A minibinder against a site-specific integrase

The surface covered by this binder was made mostly of two loops, bordered by strand residues and one side of a helix. It belonged to a site-specific integrase from Gammaproteobacteria, and the sequence may represent just one domain. All structures and effects on binding here were computed, not measured, and may be mistaken.

Target sequence: MPRVKILETDDVQELVNQNSAPPNGKRDCCLIMSALLWGLTMSEMSLLSLEDVMGKHGVFYRIWTLPASIAYNGIARELRTEDHLLMFLEPYMDWVVKHKFQRSNLHTYRQRKPESPFFLNDSGEGYAMSPRVKGGSDYQPRSMNDKFRKMVAKTSLQGVTPTTFRDSWVKAMYEAGCGYSDLQAVSGIRSKATLSKKVKPTERDLEAVFKTVYNRVKFPKG

Starting binder, 66 residues: MKFKDLSDEEKLRRFIEKFGKLPPSAGSKEIQEAADELSDGDNSPELEAAFRAALYAALERRKREQ

This is the structural model for those sequences.
């Protein structure tokens, strides 16, 4: 199988299908789709809190702010939660409630601790950040990276790494018509050169575009 | 009378009324902020579920109106 640089819809469907089995499939599918629809790095996935994405009364914000304190570049950015991501977030919350993880004595936040990590492992804890070197202050999302690698390993996909997920989101947003300025804002990528490399059209991308331009214009019938 | 002293039915009515007072141009952000402002201590899980359902319905309605 050729190496996958960007996840296409069928690739994402395979990831979801192969990671959907009980008891943890709702959590696993939520990890996959959150990375692909919010465009979060693995560090940001690890550090996200419940209260960042959910209001007091247990409804996910439609527009929310990724805090500067957890953003990979230290700059806050606004993100959106649309209905097709909610289809994965709601079953995930059912999974959290069923397993009684991060329970609070207050009834707000669906009886969960608002400061809880949003994404929880099999033990109901956050995915730990680890020092890059022993005793150092530079941290990496080792646990989340390992989780994503295990989920990819259940599929036929080749060459997919945790960074493939965010890169795929950047490319998909661009192909859906997101301009450079907006894409810089929602991704936090400030370098136009870096962004250009991530969104460079493939041969298949160009073929699709050329096929759609004025394609409804027909030679007149006489 | 304070919000915490209301019956659950009256609390739910007040919760829903909060969104009805917002201008027609209010988007999801304003609706969510209004909901979060109505703080009322320790409500039953059943009332919080009803609040959640009402808030989702309000967001859906405003989405169609905009």
């Amino acid at each position: 199988m050729p190496r996958v640089k960007i996840l296409e819809t069928d690739d994402v469907q395979e990831l979801v299908n192969q990671n959907s089995a009980p008891p943890n499939g709702k959590r696993d599918c939520c990890l996959i789709m959150s990375a692909l629809l919010w465009g979060l790095t693995m560090s940001e996935m690890s550090l996200l809190s419940l209260e960042d994405v959910m209001g007091k009364h247990g409804v996910f914000y439609r527009i929310w702010t990724l805090p500067a304190s957890i953003a990979y570049n230290g700059i806050a950015r606004e993100l959106r939660t649309e209905d097709h991501l909610l289809m994965f977030l709601e079953p995930y919350m059912d999974w959290v409630v069923k397993h009684k993880f991060q329970r609070s004595n207050l009834h707000t936040y669906r009886q969960r601790k608002p400061e809880s990590p949003f994404f929880l492992n099999d033990s109901g804890e956050g995915y730990a950040m680890s020092p890059r070197v022993k005793g150092g202050s530079d941290y990496q999302p080792r646990s989340m990276n390992d989780k994503f690698r295990k989920m990819v390993a259940k599929t036929s996909l080749q060459g997919v790494t945790p960074t493939t997920f965010r890169d795929s989101w950047v490319k998909a947003m661009y192909e859906a018509g997101c301009g450079y300025s907006d894409l810089q804002a929602v991704s936090g990528i400030r370098s136009k050169a870096t962004l250009s490399k991530k969104v460079k059209p493939t041969e298949r991308d160009l073929e699709a575009v050329f096929k759609t331009v004025y394609n409804r214009v027909k030679f007149p019938k006489g | 009378m304070k919000f915490k002293d209301l019956s659950d039915e009256e609390k739910l009515r007040r919760f829903i009324e909060k969104f009805g007072k917002l201008p027609p141009s209010a988007g999801s952000k304003e609706i969510q902020e209004a909901a979060d402002e109505l703080s009322d201590g320790d409500n039953s899980p059943e009332l919080e579920a009803a609040f959640r359902a009402a808030l989702y319905a309000a967001l859906e309605r405003r989405k169609r109106e905009q």

The target's loops ran from Gly55 to Arg62 and from Leu106 to Gln111, with Glu78 on a strand and Asp83 and Glu90 on the helix. The binder met them with three helices and the loop between helices 2 and 3. Each round made substitutions in the binder and compared the result with the parent, the best design up to then.

Round 1. Ser28Asp, in helix 2, weakened predicted binding. Both serine and aspartate lay against the target's Arg62, but the new negative charge formed no salt bridge with it. The contacts did not explain the loss, and serine stayed.

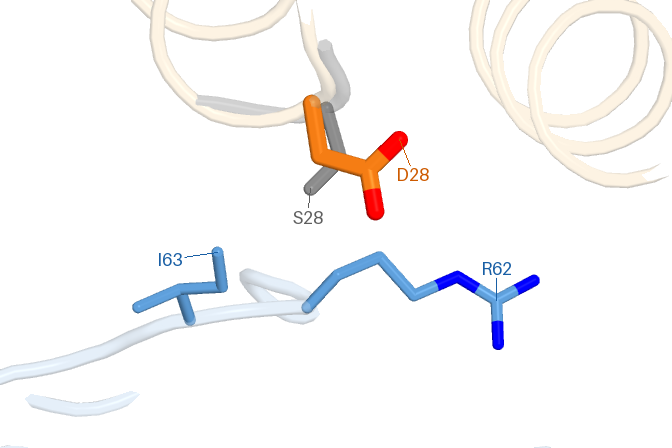
Ser28Asp near the target's Arg62 and Ile63, with the old side chain gray, the new one orange and target residues blue. In every panel, a dashed line is a polar contact in that particular model; the text follows the consensus of the predictions, so the two can differ.

Round 2. With Tyr56Leu, in helix 3, predicted binding was much weaker. The tyrosine had packed against the target's Val59 and hydrogen-bonded to its Glu90. Leucine is hydrophobic but shorter, with neither ring nor hydroxyl, and the variant could not be placed reliably on the target. It was dropped.

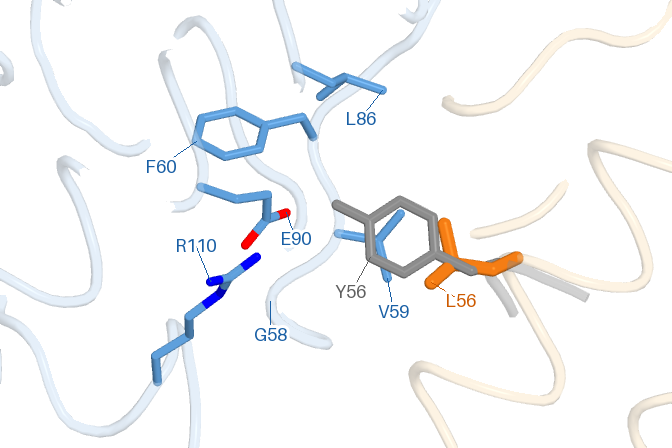
Tyr56Leu with the target's Val59, Phe60, Leu86 and Glu90.

Round 3. Tyr56Arg also left predicted binding far weaker, and was discarded. Arginine could in principle pair with the target's Glu90, yet no dependable complex emerged. A flexible, charged chain was probably a poor replacement for a flat ring beside the target's Val59.

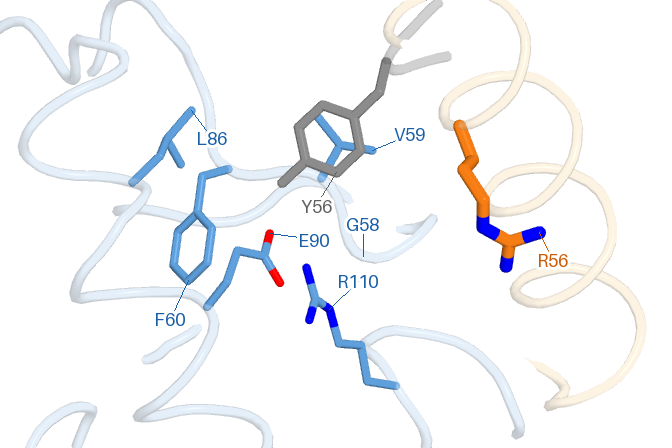
Tyr56Arg, overlaid on the parent's pose, with the target's Val59 and Glu90.

Round 4. Leu38Met, Arg52Lys and Lys63His together cut predicted binding sharply. In the parent, the backbone of loop residue Leu38 hydrogen-bonded to the target's His57. From helix 3, Arg52 lay across the target's Gly58, Val59 and Arg110, and Lys63 formed a salt bridge with its Asp83. Mostly neutral histidine would struggle to keep that bridge, but no single substitution could be blamed. None was kept.

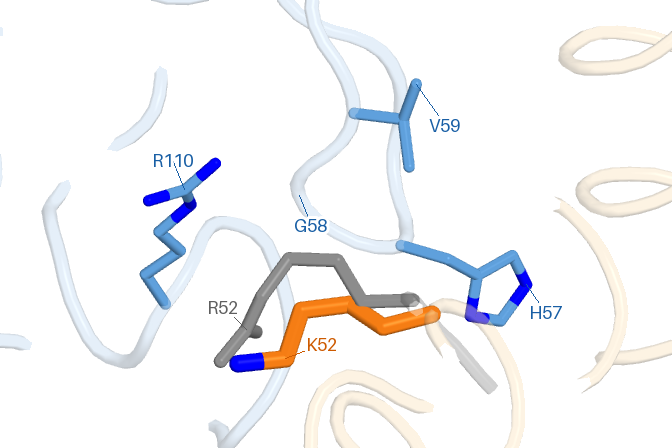
Arg52Lys, overlaid on the parent's pose, with the target's Gly58, Val59 and Arg110.

Round 5. Ser44Pro, in the loop just before helix 3, strengthened predicted binding. Both residues only grazed the target's His107, while elsewhere the binder's Gln32 gained a hydrogen bond to the backbone of the target's Phe60. Proline restricts the backbone, so it may have helped by steadying the loop. This design became the parent.

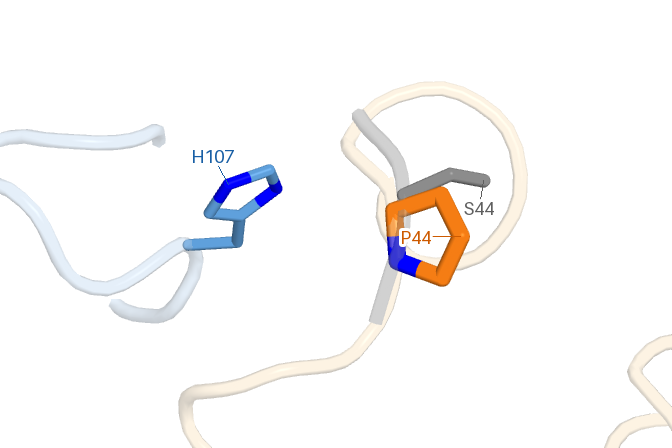
Ser44Pro beside the target's His107.

Round 6. Predicted binding fell steeply with Phe51Glu, Leu55Phe and Leu59Asn, all in helix 3. Phe51 had rested on the target's His57 and Leu55 on its Val59, while Leu59 had only brushed Val59 and Arg62. Making this hydrophobic face more polar and bulkier in the middle plausibly spoiled its fit, though the effects could not be separated. The parent stood.

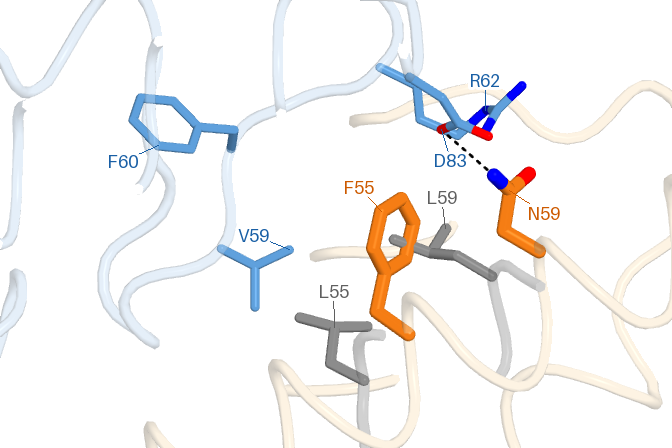
Leu59Asn and Leu55Phe with the target's Val59, Phe60, Arg62 and Asp83.

Round 7. Gln32Ile, Ser39His and Glu48Asn made predicted binding much weaker and were rejected. Gln32, in helix 2, had packed on the target's Tyr61 and hydrogen-bonded to the backbone of Phe60 and Arg62, bonds an isoleucine side chain cannot make. Loop residue Ser39 had touched the target's Lys56, and Glu48, in helix 3, had hydrogen-bonded to its His57 and rested on His107. Any of these disruptions could have mattered.

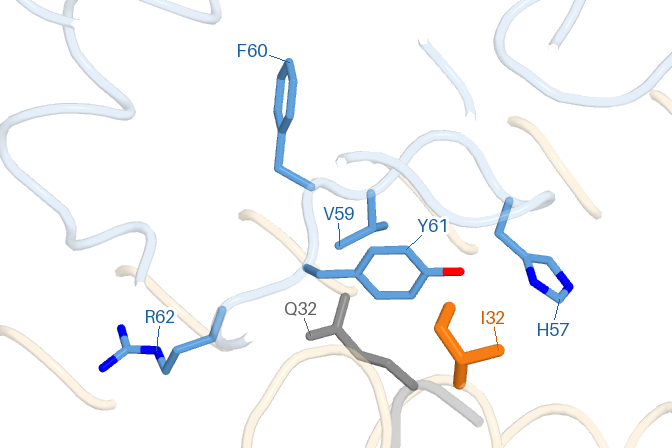
Gln32Ile with the target's Phe60, Tyr61 and Arg62.

Round 8. Tyr56Phe left predicted binding essentially unchanged. The hydrogen bond to the target's Glu90 and the packing on its Val59 both disappeared, leaving only a light touch on Arg62. Set beside the leucine and arginine variants, this suggested that an aromatic ring mattered more than the hydroxyl, although the contacts did not show why. Tyrosine was retained.

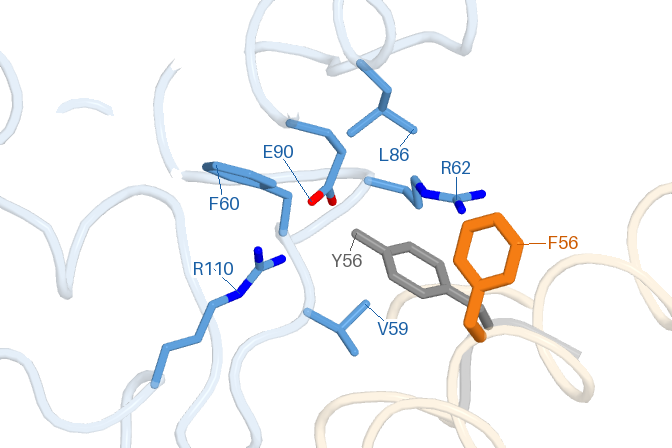
Tyr56Phe with the target's Val59, Arg62 and Glu90.

Round 9. Asp40Lys, Arg52Glu and Leu59Tyr gave far weaker predicted binding. Asp40, in the loop, had only skimmed the target's Thr108, and Leu59 was similarly peripheral. Glutamate at 52 would replace a like-charge pairing with the target's Arg110 by an attractive one, but would lack arginine's reach across Gly58 and Val59. Any benefit of that reversal was invisible in this combination, which was set aside.

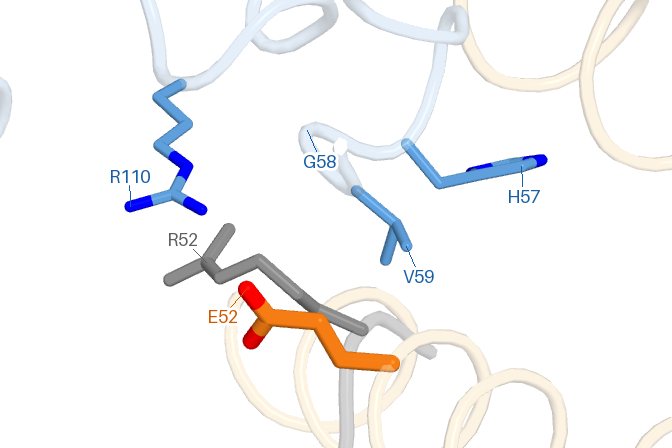
Arg52Glu, overlaid on the parent's pose, with the target's Gly58, Val59 and Arg110.

Round 10. Combining Gly41Leu, Pro45Arg and Arg52Met greatly weakened predicted binding, so the parent remained. Loop residue Gly41 had made a backbone-to-backbone hydrogen bond with the target's His107, and Pro45, at the start of helix 3, had packed on the same histidine. Glycine and proline both shape the backbone, so their loss may have distorted this corner. The effect of methionine in place of Arg52 could not be read separately.

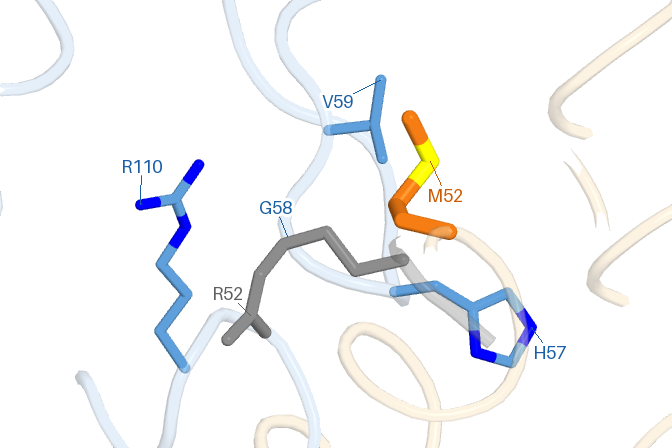
Arg52Met, overlaid on the parent's pose, with the target's Gly58, Val59 and Arg110.

Round 11. Lys18Asn, in helix 1, made no appreciable difference to predicted binding. Neither residue had a lasting contact with the target. Contacts elsewhere shuffled: for instance, the binder's Asp42 came to rest on the target's Leu106, while Leu38 lost its backbone bond to the target's His57. The substitution was not adopted in this round.

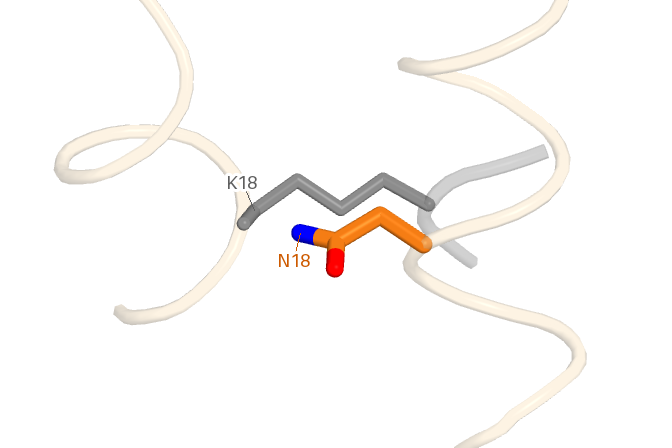
Lys18Asn, with no target residue close enough to be drawn.

Round 12. Asn43Leu, in the loop, reduced predicted binding drastically and was dropped. In this parent the asparagine scarcely touched the target's His107, so direct contact hardly explained the result. Asparagine can adopt unusual backbone angles and hydrogen-bond within a turn, and it may have been holding the loop in shape.

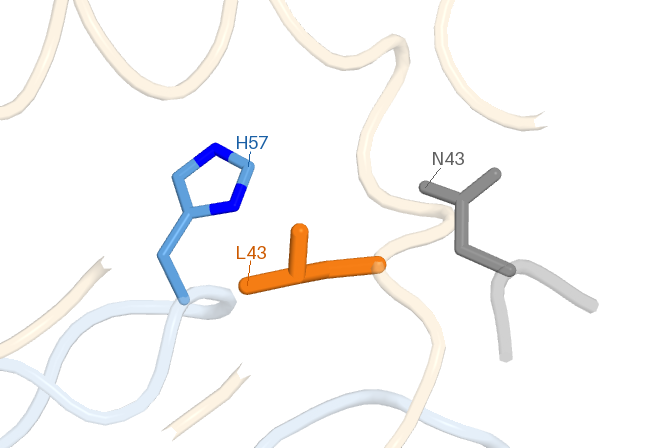
Asn43Leu near the target's His57.

Round 13. Predicted binding was again much weaker with Asn43Thr, and no reliable complex was found. Threonine is small and polar, so those properties alone were apparently not enough. Its branched side chain limits the backbone, which fitted the idea that the turn beside the target's His107 needed asparagine's geometry. Asn43 stayed.

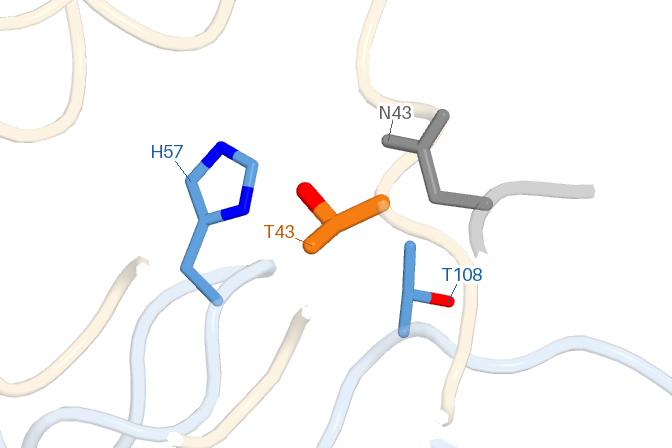
Asn43Thr, overlaid on the parent's pose, with the target's His57 and Thr108.

Round 14. Ile16Glu, Lys18Asn and Ser39Asp together made predicted binding stronger. Positions 16 and 18, in helix 1, stayed clear of the target, and Asp39 gave up serine's packing on the target's Lys56. That lysine instead gained a salt bridge from the binder's Asp40 and hydrogen bonds from the backbone of Asp36 and Leu38. Asp36's packing on it was lost, as were the bonds from Leu38 and Gly41 to the target's His57 and His107, respectively. A more acidic loop may have suited the lysine, but no substitution could take sole credit, and Lys18Asn alone had been neutral. All three passed into the new parent.

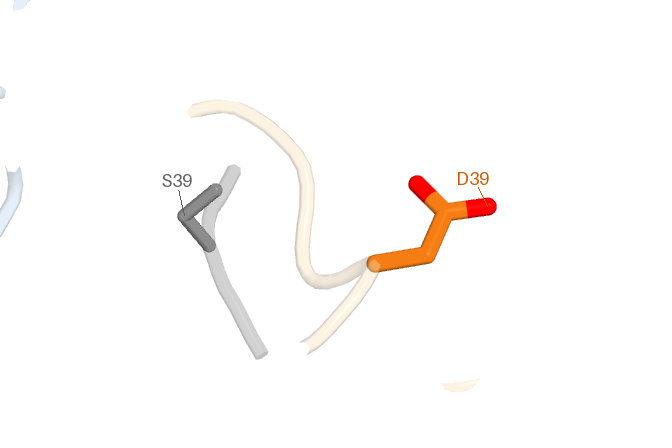
Ser39Asp, with the old binder overlaid on the new pose and no target residue close enough to be drawn.

Round 15. Ala35Lys, Glu48Lys and Arg52Ala produced a large drop in predicted binding. Ala35, in helix 2, had lain just within reach of the target's Lys56 and His57, where a lysine could bring crowding and repulsion. The other substitutions removed the carboxylate that bonded to His57 and the long chain that covered the target's Gly58 and Val59. Their shares of the loss were unknown, and none was kept.

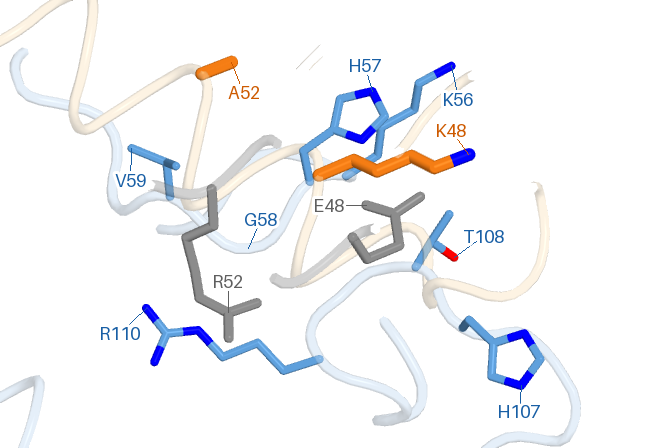
Arg52Ala and Glu48Lys, overlaid on the parent's pose, with the target's His57, Val59, His107 and Arg110.

Round 16. With Asp36Val, Asn43Asp and Pro45Glu, predicted binding became far weaker. Asp36, in helix 2, had hydrogen-bonded to the target's Tyr61 and Lys56 backbone, which valine's side chain cannot do. Asn43's backbone had bonded to the target's His107, and Pro45 had packed on His107 and Gln111. Contacts with both target loops were thus at stake, and the variant was discarded.

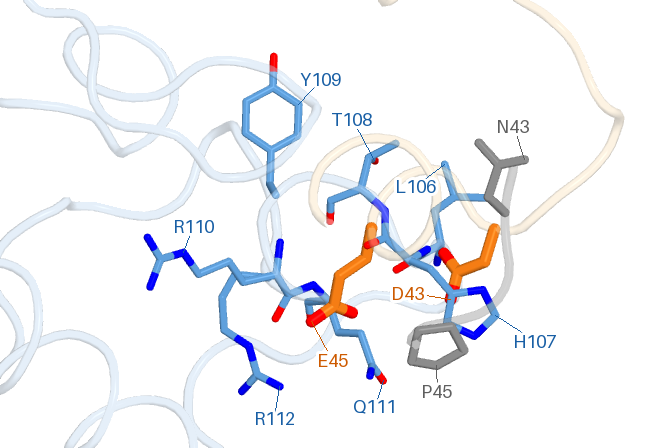
Pro45Glu and Asn43Asp, overlaid on the parent's pose, with the target's His107, Arg110 and Gln111.

Round 17. Pro45Thr alone was enough to weaken predicted binding severely. Proline's ring had sat against the target's His107 and Gln111 while stiffening the start of helix 3. Threonine, like the arginine and glutamate tried in combinations, probably could not fill both roles. Proline was retained.

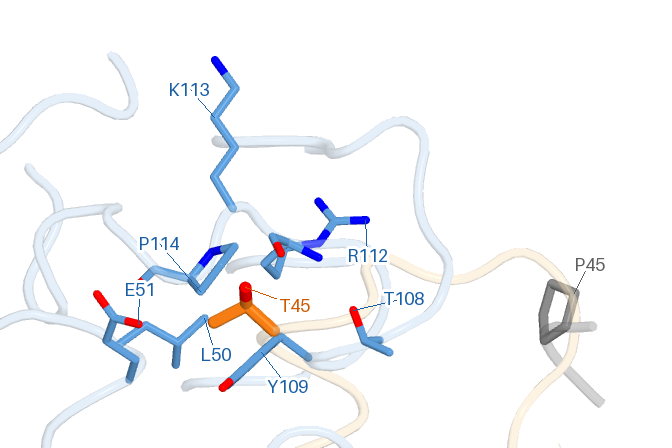
Pro45Thr, overlaid on the parent's pose, with the target's Thr108, Tyr109 and Arg112.

Round 18. Ala35Pro, Asp36Tyr and Phe51Ile left predicted binding much weaker. Proline could have disrupted helix 2, tyrosine replaced the compact carboxylate bonded to the target's Lys56 and Tyr61, and isoleucine removed the ring resting on its His57. Each was a plausible cause, and the parent was unchanged.

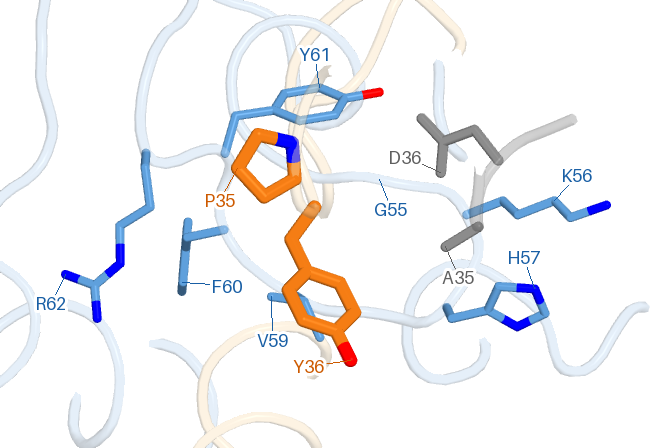
Asp36Tyr and Ala35Pro, overlaid on the parent's pose, with the target's Lys56, His57 and Tyr61.

The best design was that of round 14, carrying Ile16Glu, Lys18Asn, Ser39Asp and Ser44Pro. Its predicted binding was far stronger than the starting binder's, and its interface was modelled with confidence.

Final binder: MKFKDLSDEEKLRRFEENFGKLPPSAGSKEIQEAADELDDGDNPPELEAAFRAALYAALERRKREQ

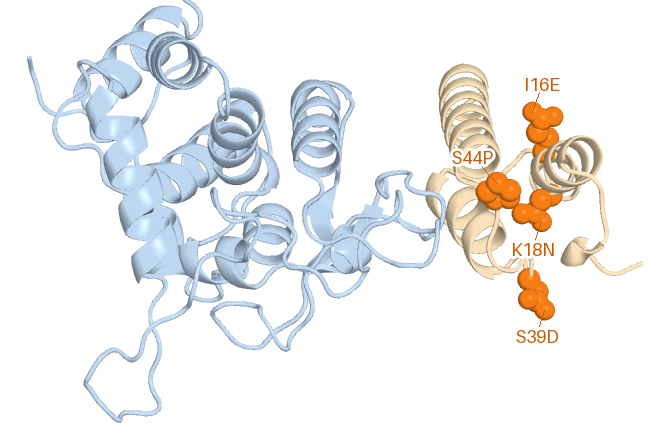
The final complex, with the target pale blue, the binder pale orange and side chains that differ from the start as orange spheres.

For this target, the predictions most clearly favored an aromatic residue at binder position 56, near the target's Val59 and Glu90, with asparagine at 43 and prolines at 44 and 45 beside the target's His107. They also favored a design with an acidic loop, in which the binder's Asp40 paired with the target's Lys56.

Support for the other positions came from modelled contacts and grouped substitutions, and was less certain. The binder's Gln32, Asp36 and Glu48 supplied hydrogen bonds to the target's first loop, while Phe51, Leu55 and the long chain of Arg52 covered its His57 to Val59. At the edges, the binder's Lys29 and Lys63 paired with the target's Glu78 and Asp83. The predictions argued against aspartate at binder position 28, leucine or arginine at 56, leucine or threonine at 43, threonine at 45, and replacing several of the contacts along the target's loops at once.